Biochemist: The target is thioredoxin from Arachis: MCGTAITEINETQFNDTVLKANRSVLVEFVANWCGPCRLISPTMESLTQEYEDRLTVTKVDHDANPRLIEEYKVYELPTLIHFKNGQEVPESRRESAITKVKLKDYVDALLESISIS

The starting nanobody is: QVQLQESGGGLVQAGGSLRLSCAASGTIDSIVADGWYRQAPGKEREFVAAITWDGETKYADSVKGRFTISRDNAKNTVYLQMNSLKPEDTAVYYCAVYLELLELNLVRIYWGQGTQVTVSS

Folding the sequences together gives this model.
Amino acid sequence: MCGTAITEINETQFNDTVLKANRSVLVEFVANWCGPCRLISPTMESLTQEYEDRLTVTKVDHDANPRLIEEYKVYELPTLIHFKNGQEVPESRRESAITKVKLKDYVDALLESISIS
Amino acid sequence: QVQLQESGGGLVQAGGSLRLSCAASGTIDSIVADGWYRQAPGKEREFVAAITWDGETKYADSVKGRFTISRDNAKNTVYLQMNSLKPEDTAVYYCAVYLELLELNLVRIYWGQGTQVTVSS
């Protein structure tokens, strides 16, 4: 089996997988019926494999997880949120389907910012 | 820009029926899905039912066989027919409408303000 697939998590797994993680976690909020989410999906899989030694990437299905949607005020899909040390990293949110180049720039900037703090 | 009007809630005895409606108006030319959620006092919001633009439906296990979601595309209205109601169905029911905004490459989620359903025993 090659590569790392993005793990889907639910509300019961979120605390242990995201908030208590010892490393950076990028959470993608998506839905199966969301066209832009499907457009970005191959890029997110590629990013997961490229950054697996530095970053955990997870996804949360909107329909199945209304508590998380309400708590984090996710009003657009796809939405990316970066978590570290049990908290959402300020100004880390990114909405919409974006290009692979822009997504890599986003992730590189996030990882640089957390290595300083 | 998108406005949702929920109706159909109220007080009903156990075993009874209600039909919730959620009418969308405004800039609504790309609805891709609709859903119903509910939240009882002191509890977390939970999924009830969803319907996609092509008619696929999904239900929470607790309501399967009793609730039916449907949509009238001409009226941009989603319905929730609730039969065989139980006291545990008591909650505020929220509709959600999902619009694809092609120019932004995202889907935006609009929530209704909620309608109370109370089922007495």
């Amino acid at each position: 089996m090659c590569g790392t697939a993005i793990t889907e998590i639910n509300e019961t797994q979120f605390n242990d997988t995201v908030l208590k993680a010892n490393r950076s976690v990028l959470v993608e909020f998506v839905a199966n019926w969301c066209g832009p989410c499907r457009l970005i999906s191959p890029t997110m899989e590629s990013l997961t494999q490229e950054y697996e030694d530095r970053l955990t990437v997870t996804k949360v299905d909107h329909d199945a997880n209304p508590r998380l949607i309400e708590e984090y005020k996710v009003y657009e899909l796809p939405t990316l949120i970066h978590f570290k040390n049990g908290q959402e990293v300020p100004e880390s949110r990114r909405e919409s389907a974006i290009t692979k180049v822009k997504l890599k720039d986003y992730v590189d900037a996030l990882l640089e910012s957390i290595s300083i703090s | 820009q998108v406005q949702l009007q929920e109706s159909g809630g109220g007080l009903v005895q156990a075993g009874g029926s209600l039909r919730l409606s959620c009418a969308a108006s405004g800039t609504i030319d790309s609805i891709v899905a609709d859903g119903w959620y509910r939240q009882a006092p002191g509890k977390e919001r939970e999924f009830v039912a969803a319907i996609t633009w092509d008619g696929e439906t999904k239900y929470a296990d607790s309501v399967k066989g009793r609730f039916t979601i449907s949509r009238d595309n001409a009226k941009n209205t989603v319905y929730l027919q609730m039969n065989s109601l139980k006291p545990e169905d008591t909650a505020v029911y929220y509709c959600a409408v999902y619009l694809e905004l092609l120019e932004l490459n995202l889907v935006r989620i609009y929530w209704g303000q909620g309608t109370q359903v109370t089922v007495s025993s």

Structural biologist: All structures and effects here are computed, by comparing predicted interfaces, rather than measured.

Biochemist: Numbering sequentially along each chain, binder V32 in CDR1 rests against target W33. Is V32->L predicted to give the target a stronger partner?

Structural biologist: No, a weaker one. Leucine still meets target W33, so the contacts don't explain the loss. The starting design remains the running best.

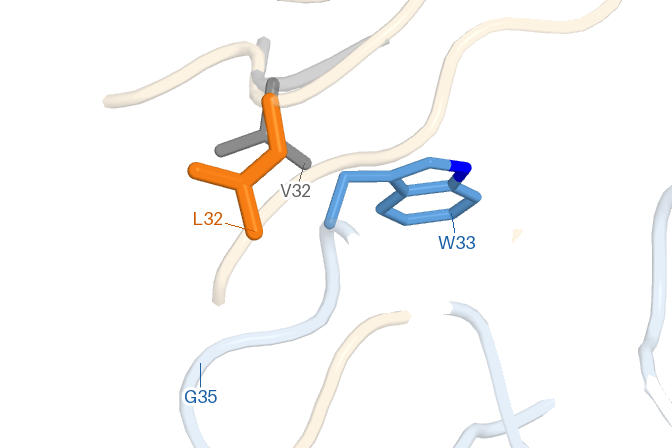
V32->L beside target W33 and G35, with the old side chain gray, the new one orange and target residues blue. In every panel, a dashed line is a polar contact in that particular model; a bond that most other predictions lack is treated as absent in the text.

Biochemist: Binder A33, also in CDR1, touches the same tryptophan. Does A33->R give better predicted affinity?

Structural biologist: Yes, and it becomes the running best. Arginine keeps that contact and adds a salt bridge to target D63. The charge pairing probably outweighs the packing lost at binder V32, T52 and I109.

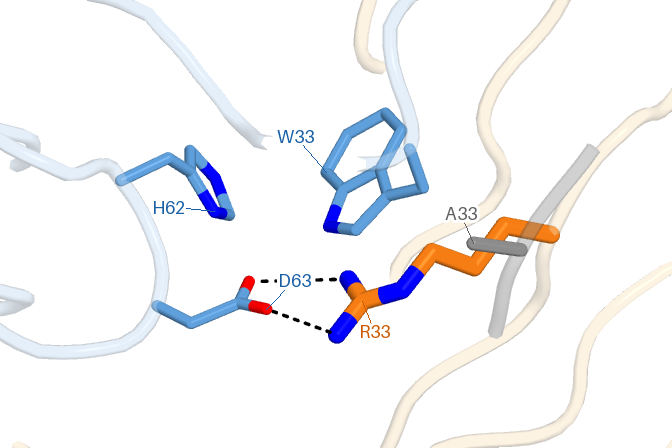
A33->R with target W33, H62 and D63.

Biochemist: In CDR3, binder V107 packs against target W33, C34 and P36, and its backbone hydrogen-bonds to target L77. After V107->A, does predicted binding go down?

Structural biologist: Yes, it goes down. Alanine keeps the backbone bond and target W33 but no longer reaches C34 or P36, and binder Y98 loses its hydrogen bond to target H62. Either loss may matter in this setting.

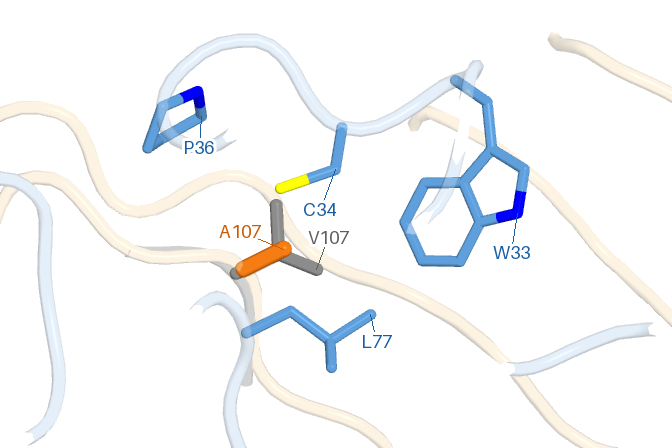
V107->A with target W33, C34, P36 and L77.

Biochemist: Next door, binder L106 lies against target E76 and S96. Does L106->F make a stronger partner than the running best?

Structural biologist: No, a weaker one is predicted. Phenylalanine touches the same two polar residues, so its extra bulk seems to buy nothing.

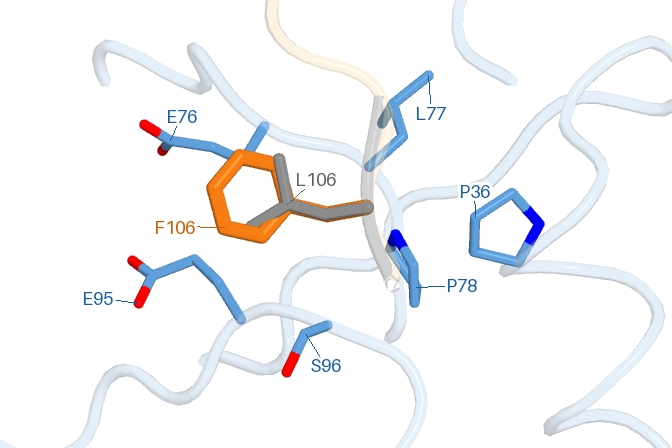
L106->F amid target E76, S96 and their neighbors.

Biochemist: Now take Y98->N, V107->I and R108->Y together in CDR3. Binder Y98 touches target W33 and hydrogen-bonds to H62, V107 sits against target W33, C34 and P36, and R108 forms a salt bridge with target E76. Is affinity better?

Structural biologist: No, predicted affinity is far poorer. Isoleucine preserves valine's contacts, but asparagine loses target H62, and the new tyrosine lies against target Y75 and E76 without a salt bridge. I suspect those two polar losses, though this design can't separate them.

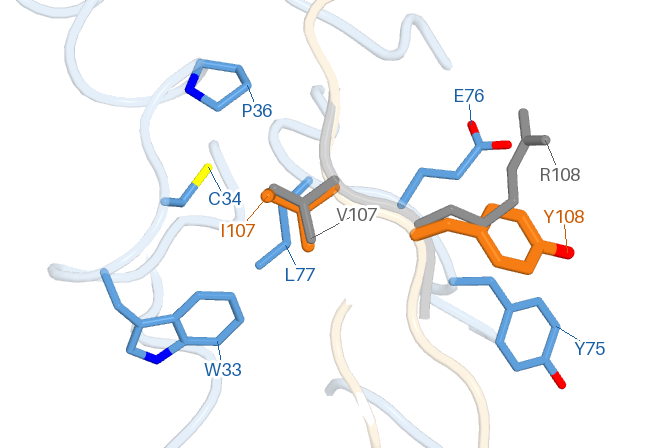
V107->I and R108->Y with target W33, C34, P36, Y75, E76 and L77.

Biochemist: Consider K58->N, V107->A and I109->Q. Binder K58 in CDR2 grazes target D63, and V107 has its usual contacts. Binder I109 in CDR3 packs against target Y75 and L77, with a backbone bond to Y75. Does binding drop?

Structural biologist: No, it is predicted to rise, and all three mutations join R33 in the running best. N58 hydrogen-bonds to the backbone of target D63, A107 keeps only its backbone bond, and Q109 holds target Y75 but releases L77. Binder V32 and T52 regain target W33, while framework F47 replaces Y37 against target P66. Since V107->A lost on its own, the gain presumably comes from the other mutations or from the combination.

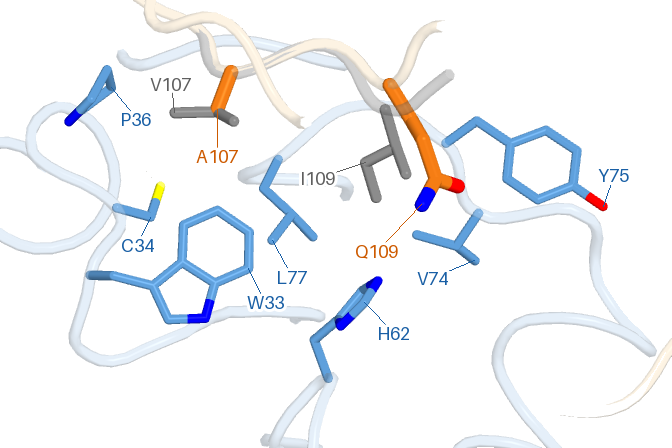
V107->A and I109->Q with target W33, C34, P36, Y75, L77 and nearby residues.

Biochemist: What about V32->P, N58->K and A107->V? Binder V32 touches target W33, while N58 and A107 bond to the backbone of target D63 and L77. Does the target get a stronger partner?

Structural biologist: No, a far weaker one in the prediction. Proline still touches target W33, lysine loses the hydrogen bond, and valine packs against target W33, C34 and L77. Binder Y98 loses its hold on target V74 and Y75, and E100 leaves target P36. Proline may distort CDR1, or valine may shift CDR3, but neither is isolated.

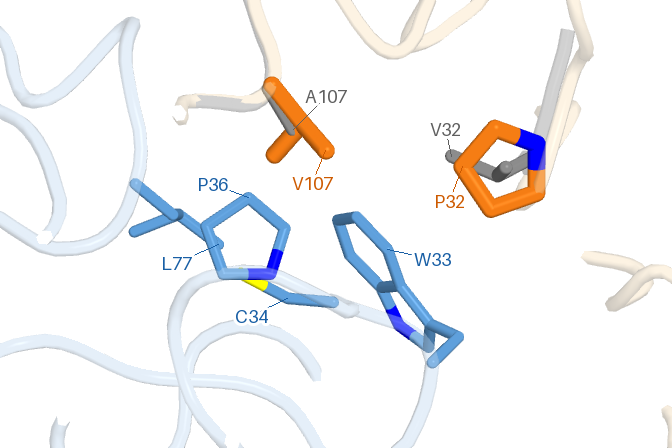
A107->V and V32->P with target W33, C34, P36 and L77.

Biochemist: Binder V32 and CDR2's T52 both touch target W33, and L106 touches target S96. Do V32->A, T52->E and L106->S improve affinity?

Structural biologist: No, the design is predicted to be far poorer. It has no reliable docked arrangement, so there are no contacts to interpret.

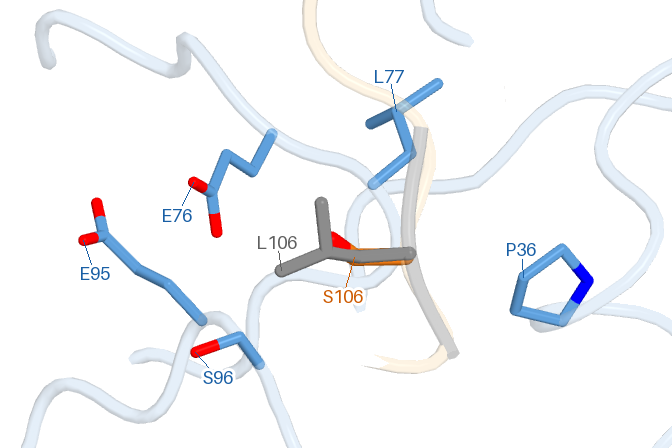
L106->S with target P36, E76, L77, E95 and S96.

Biochemist: With T52->E alone, replacing that threonine against target W33, does binding fall?

Structural biologist: Yes, predicted binding falls sharply. Glutamate only brushes the tryptophan, and binder V32, F47 and N58 lose their contacts too. A carboxylate probably suits this aromatic surface poorly, and it could account for much of the previous result.

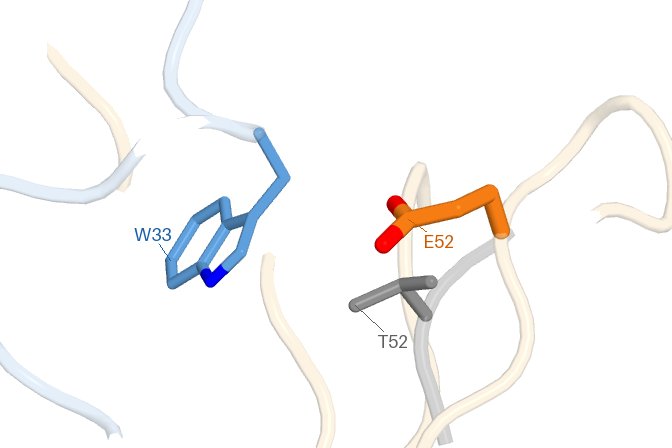
T52->E beside target W33.

Biochemist: Binder R33 rests on target W33 and pairs with D63. Does R33->Y make a stronger partner?

Structural biologist: No, a far weaker one is predicted, with no dependable placement on the target. Tyrosine, like the original alanine, cannot form the salt bridge, and its rigid ring may also fit badly.

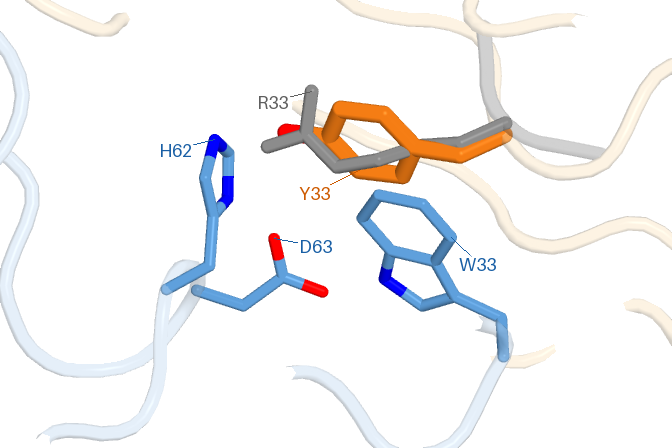
R33->Y, laid onto the earlier design's pose, with target W33, H62 and D63.

Biochemist: Next come N58->D, Y98->N and L104->G. Binder N58 bonds to target D63, and L104 in CDR3 skims target S96. Binder Y98 now packs against target W33, H62, Y75 and L77, hydrogen-bonding to H62 and the V74 backbone. Is affinity better?

Structural biologist: No, computed affinity is far poorer. Aspartate makes no stable contact, glycine still only skims target S96, and N98 keeps just target W33. Removing the tyrosine strips away the most, making it my main suspect.

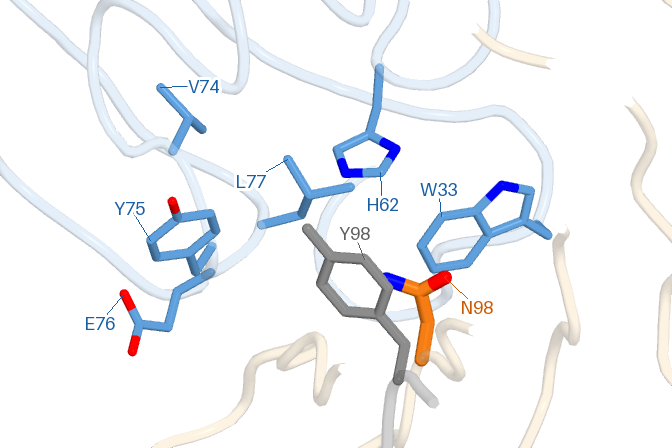
Y98->N with target W33, H62, V74, Y75, E76 and L77.

Biochemist: And V32->Q, N58->D and L106->T, where the binder now touches target W33, D63 and S96 respectively? Does binding go down?

Structural biologist: Yes, it is predicted to go down, despite new hydrogen bonds from Q32 to the backbone of target G35, and from T106 to target E76 and the L77 backbone. Binder D58 has no lasting contact, and F47 leaves target P66. The new bonds may not repay the cost of shedding water, or D58 may be repelled by target D63.

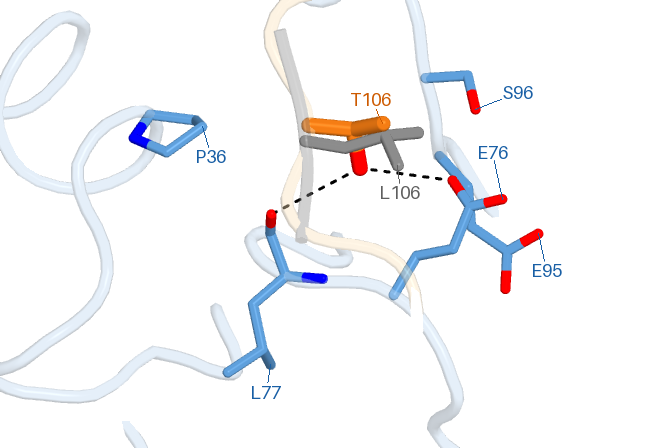
L106->T with target P36, E76, L77, E95 and S96.

Biochemist: Binder A107 makes only its backbone bond to target L77. Does A107->F give the target a stronger partner?

Structural biologist: No, a far weaker one is predicted. The bond survives and the ring reaches target W33, C34 and P36, but binder E100 loses target P36 and N58 loses its hydrogen bond. Bulk here may push the rest of the interface out of place.

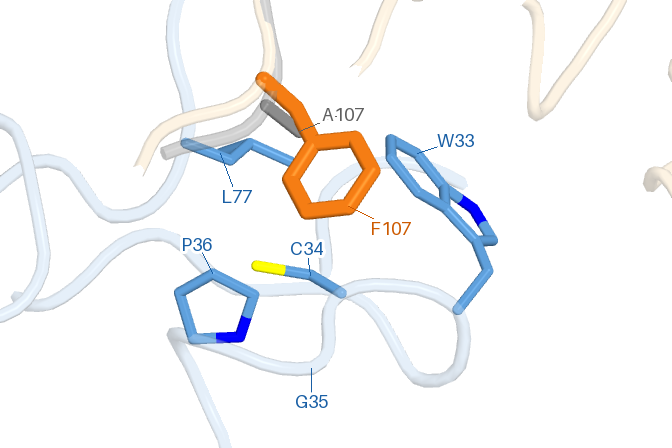
A107->F with target W33, C34, G35, P36 and L77.

Biochemist: Binder N58 hydrogen-bonds to the backbone of target D63. Does N58->G give better affinity?

Structural biologist: No, predicted affinity is about equal, so the running best keeps asparagine. Glycine makes no persistent contact, which suggests that this hydrogen bond contributes little.

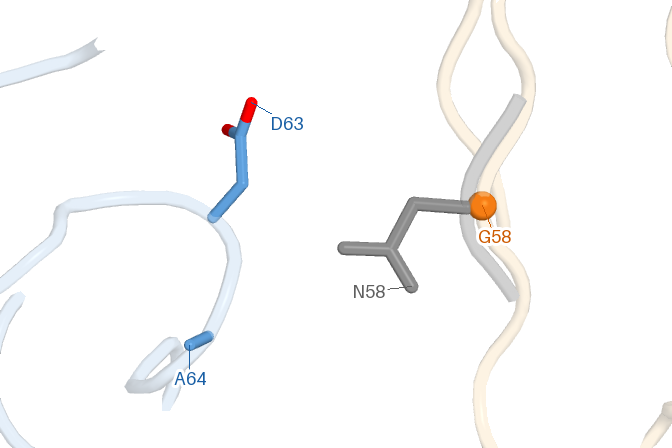
N58->G near target D63 and A64.

Biochemist: In CDR3, binder E100 touches target P36, A107 bonds to target L77, and R108 pairs with target E76. After E100->L, A107->G and R108->K, does binding decline?

Structural biologist: Yes, steeply in the prediction, which finds no convincing complex. Glycine might loosen the stretch that pairs with the target's backbone, but the three effects can't be disentangled.

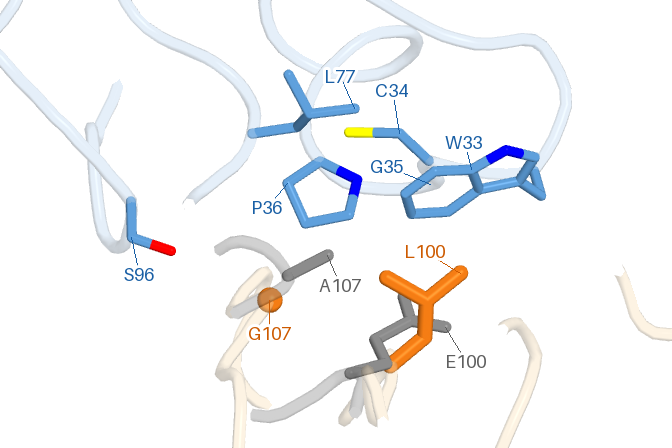
A107->G and E100->L with target W33, C34, G35, P36, L77 and S96.

Biochemist: Binder Y98 reaches target W33, H62, V74, Y75 and L77. Does Y98->E alone make a stronger partner?

Structural biologist: No, a far weaker one is predicted. Glutamate retains only target W33, and binder V32, F47 and T52 lose their packing as well. As with both asparagine designs, the likely problem is losing a ring that both fills this space and presents a hydroxyl for hydrogen bonding.

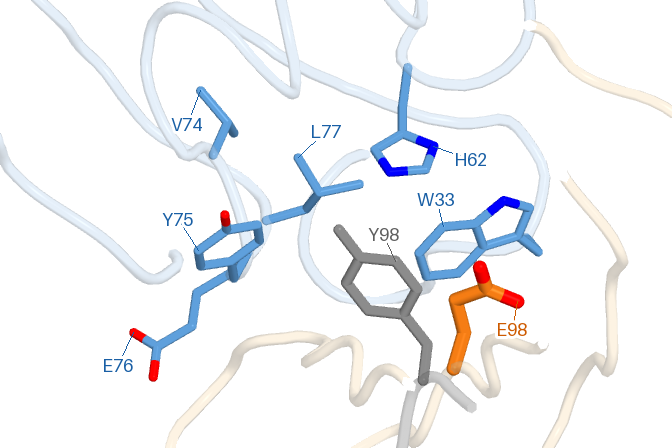
Y98->E with target W33, H62, V74, Y75, E76 and L77.

Biochemist: Which design is best overall?

Structural biologist: The one carrying A33->R, K58->N, V107->A and I109->Q. It is predicted to bind far better than the start, with a confidently modelled interface. Its sequence is: QVQLQESGGGLVQAGGSLRLSCAASGTIDSIVRDGWYRQAPGKEREFVAAITWDGETNYADSVKGRFTISRDNAKNTVYLQMNSLKPEDTAVYYCAVYLELLELNLARQYWGQGTQVTVSS

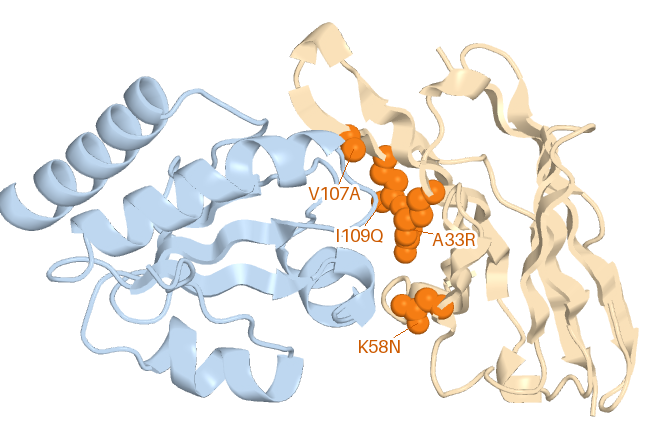
The final complex, with the target pale blue, the binder pale orange and side chains that differ from the start as orange spheres.

Biochemist: So what does this target want from a binder?

Structural biologist: The predictions favor surrounding target W33 with binder V32, R33, T52 and Y98. The best-supported needs are arginine at 33, pairing with target D63, and tyrosine at 98, spanning target W33, H62 and the V74 to L77 loop segment.

They also favor a CDR3 whose backbone at 105, 107 and 109 pairs with target A97, L77 and Y75. Leucine at 106 does better than phenylalanine. Arginine at 108 meets target E76, though it is never changed alone. Small alanine suits 107 in the company of N58 and Q109, although valine does better without them. Position 58 accepts asparagine or glycine.

The predictions argue against glutamate at binder 52 or 98, leucine at 32, and aromatic rings at 33 or 107. Extra packing or hydrogen bonds are no assurance of a predicted gain, especially when existing contacts are displaced.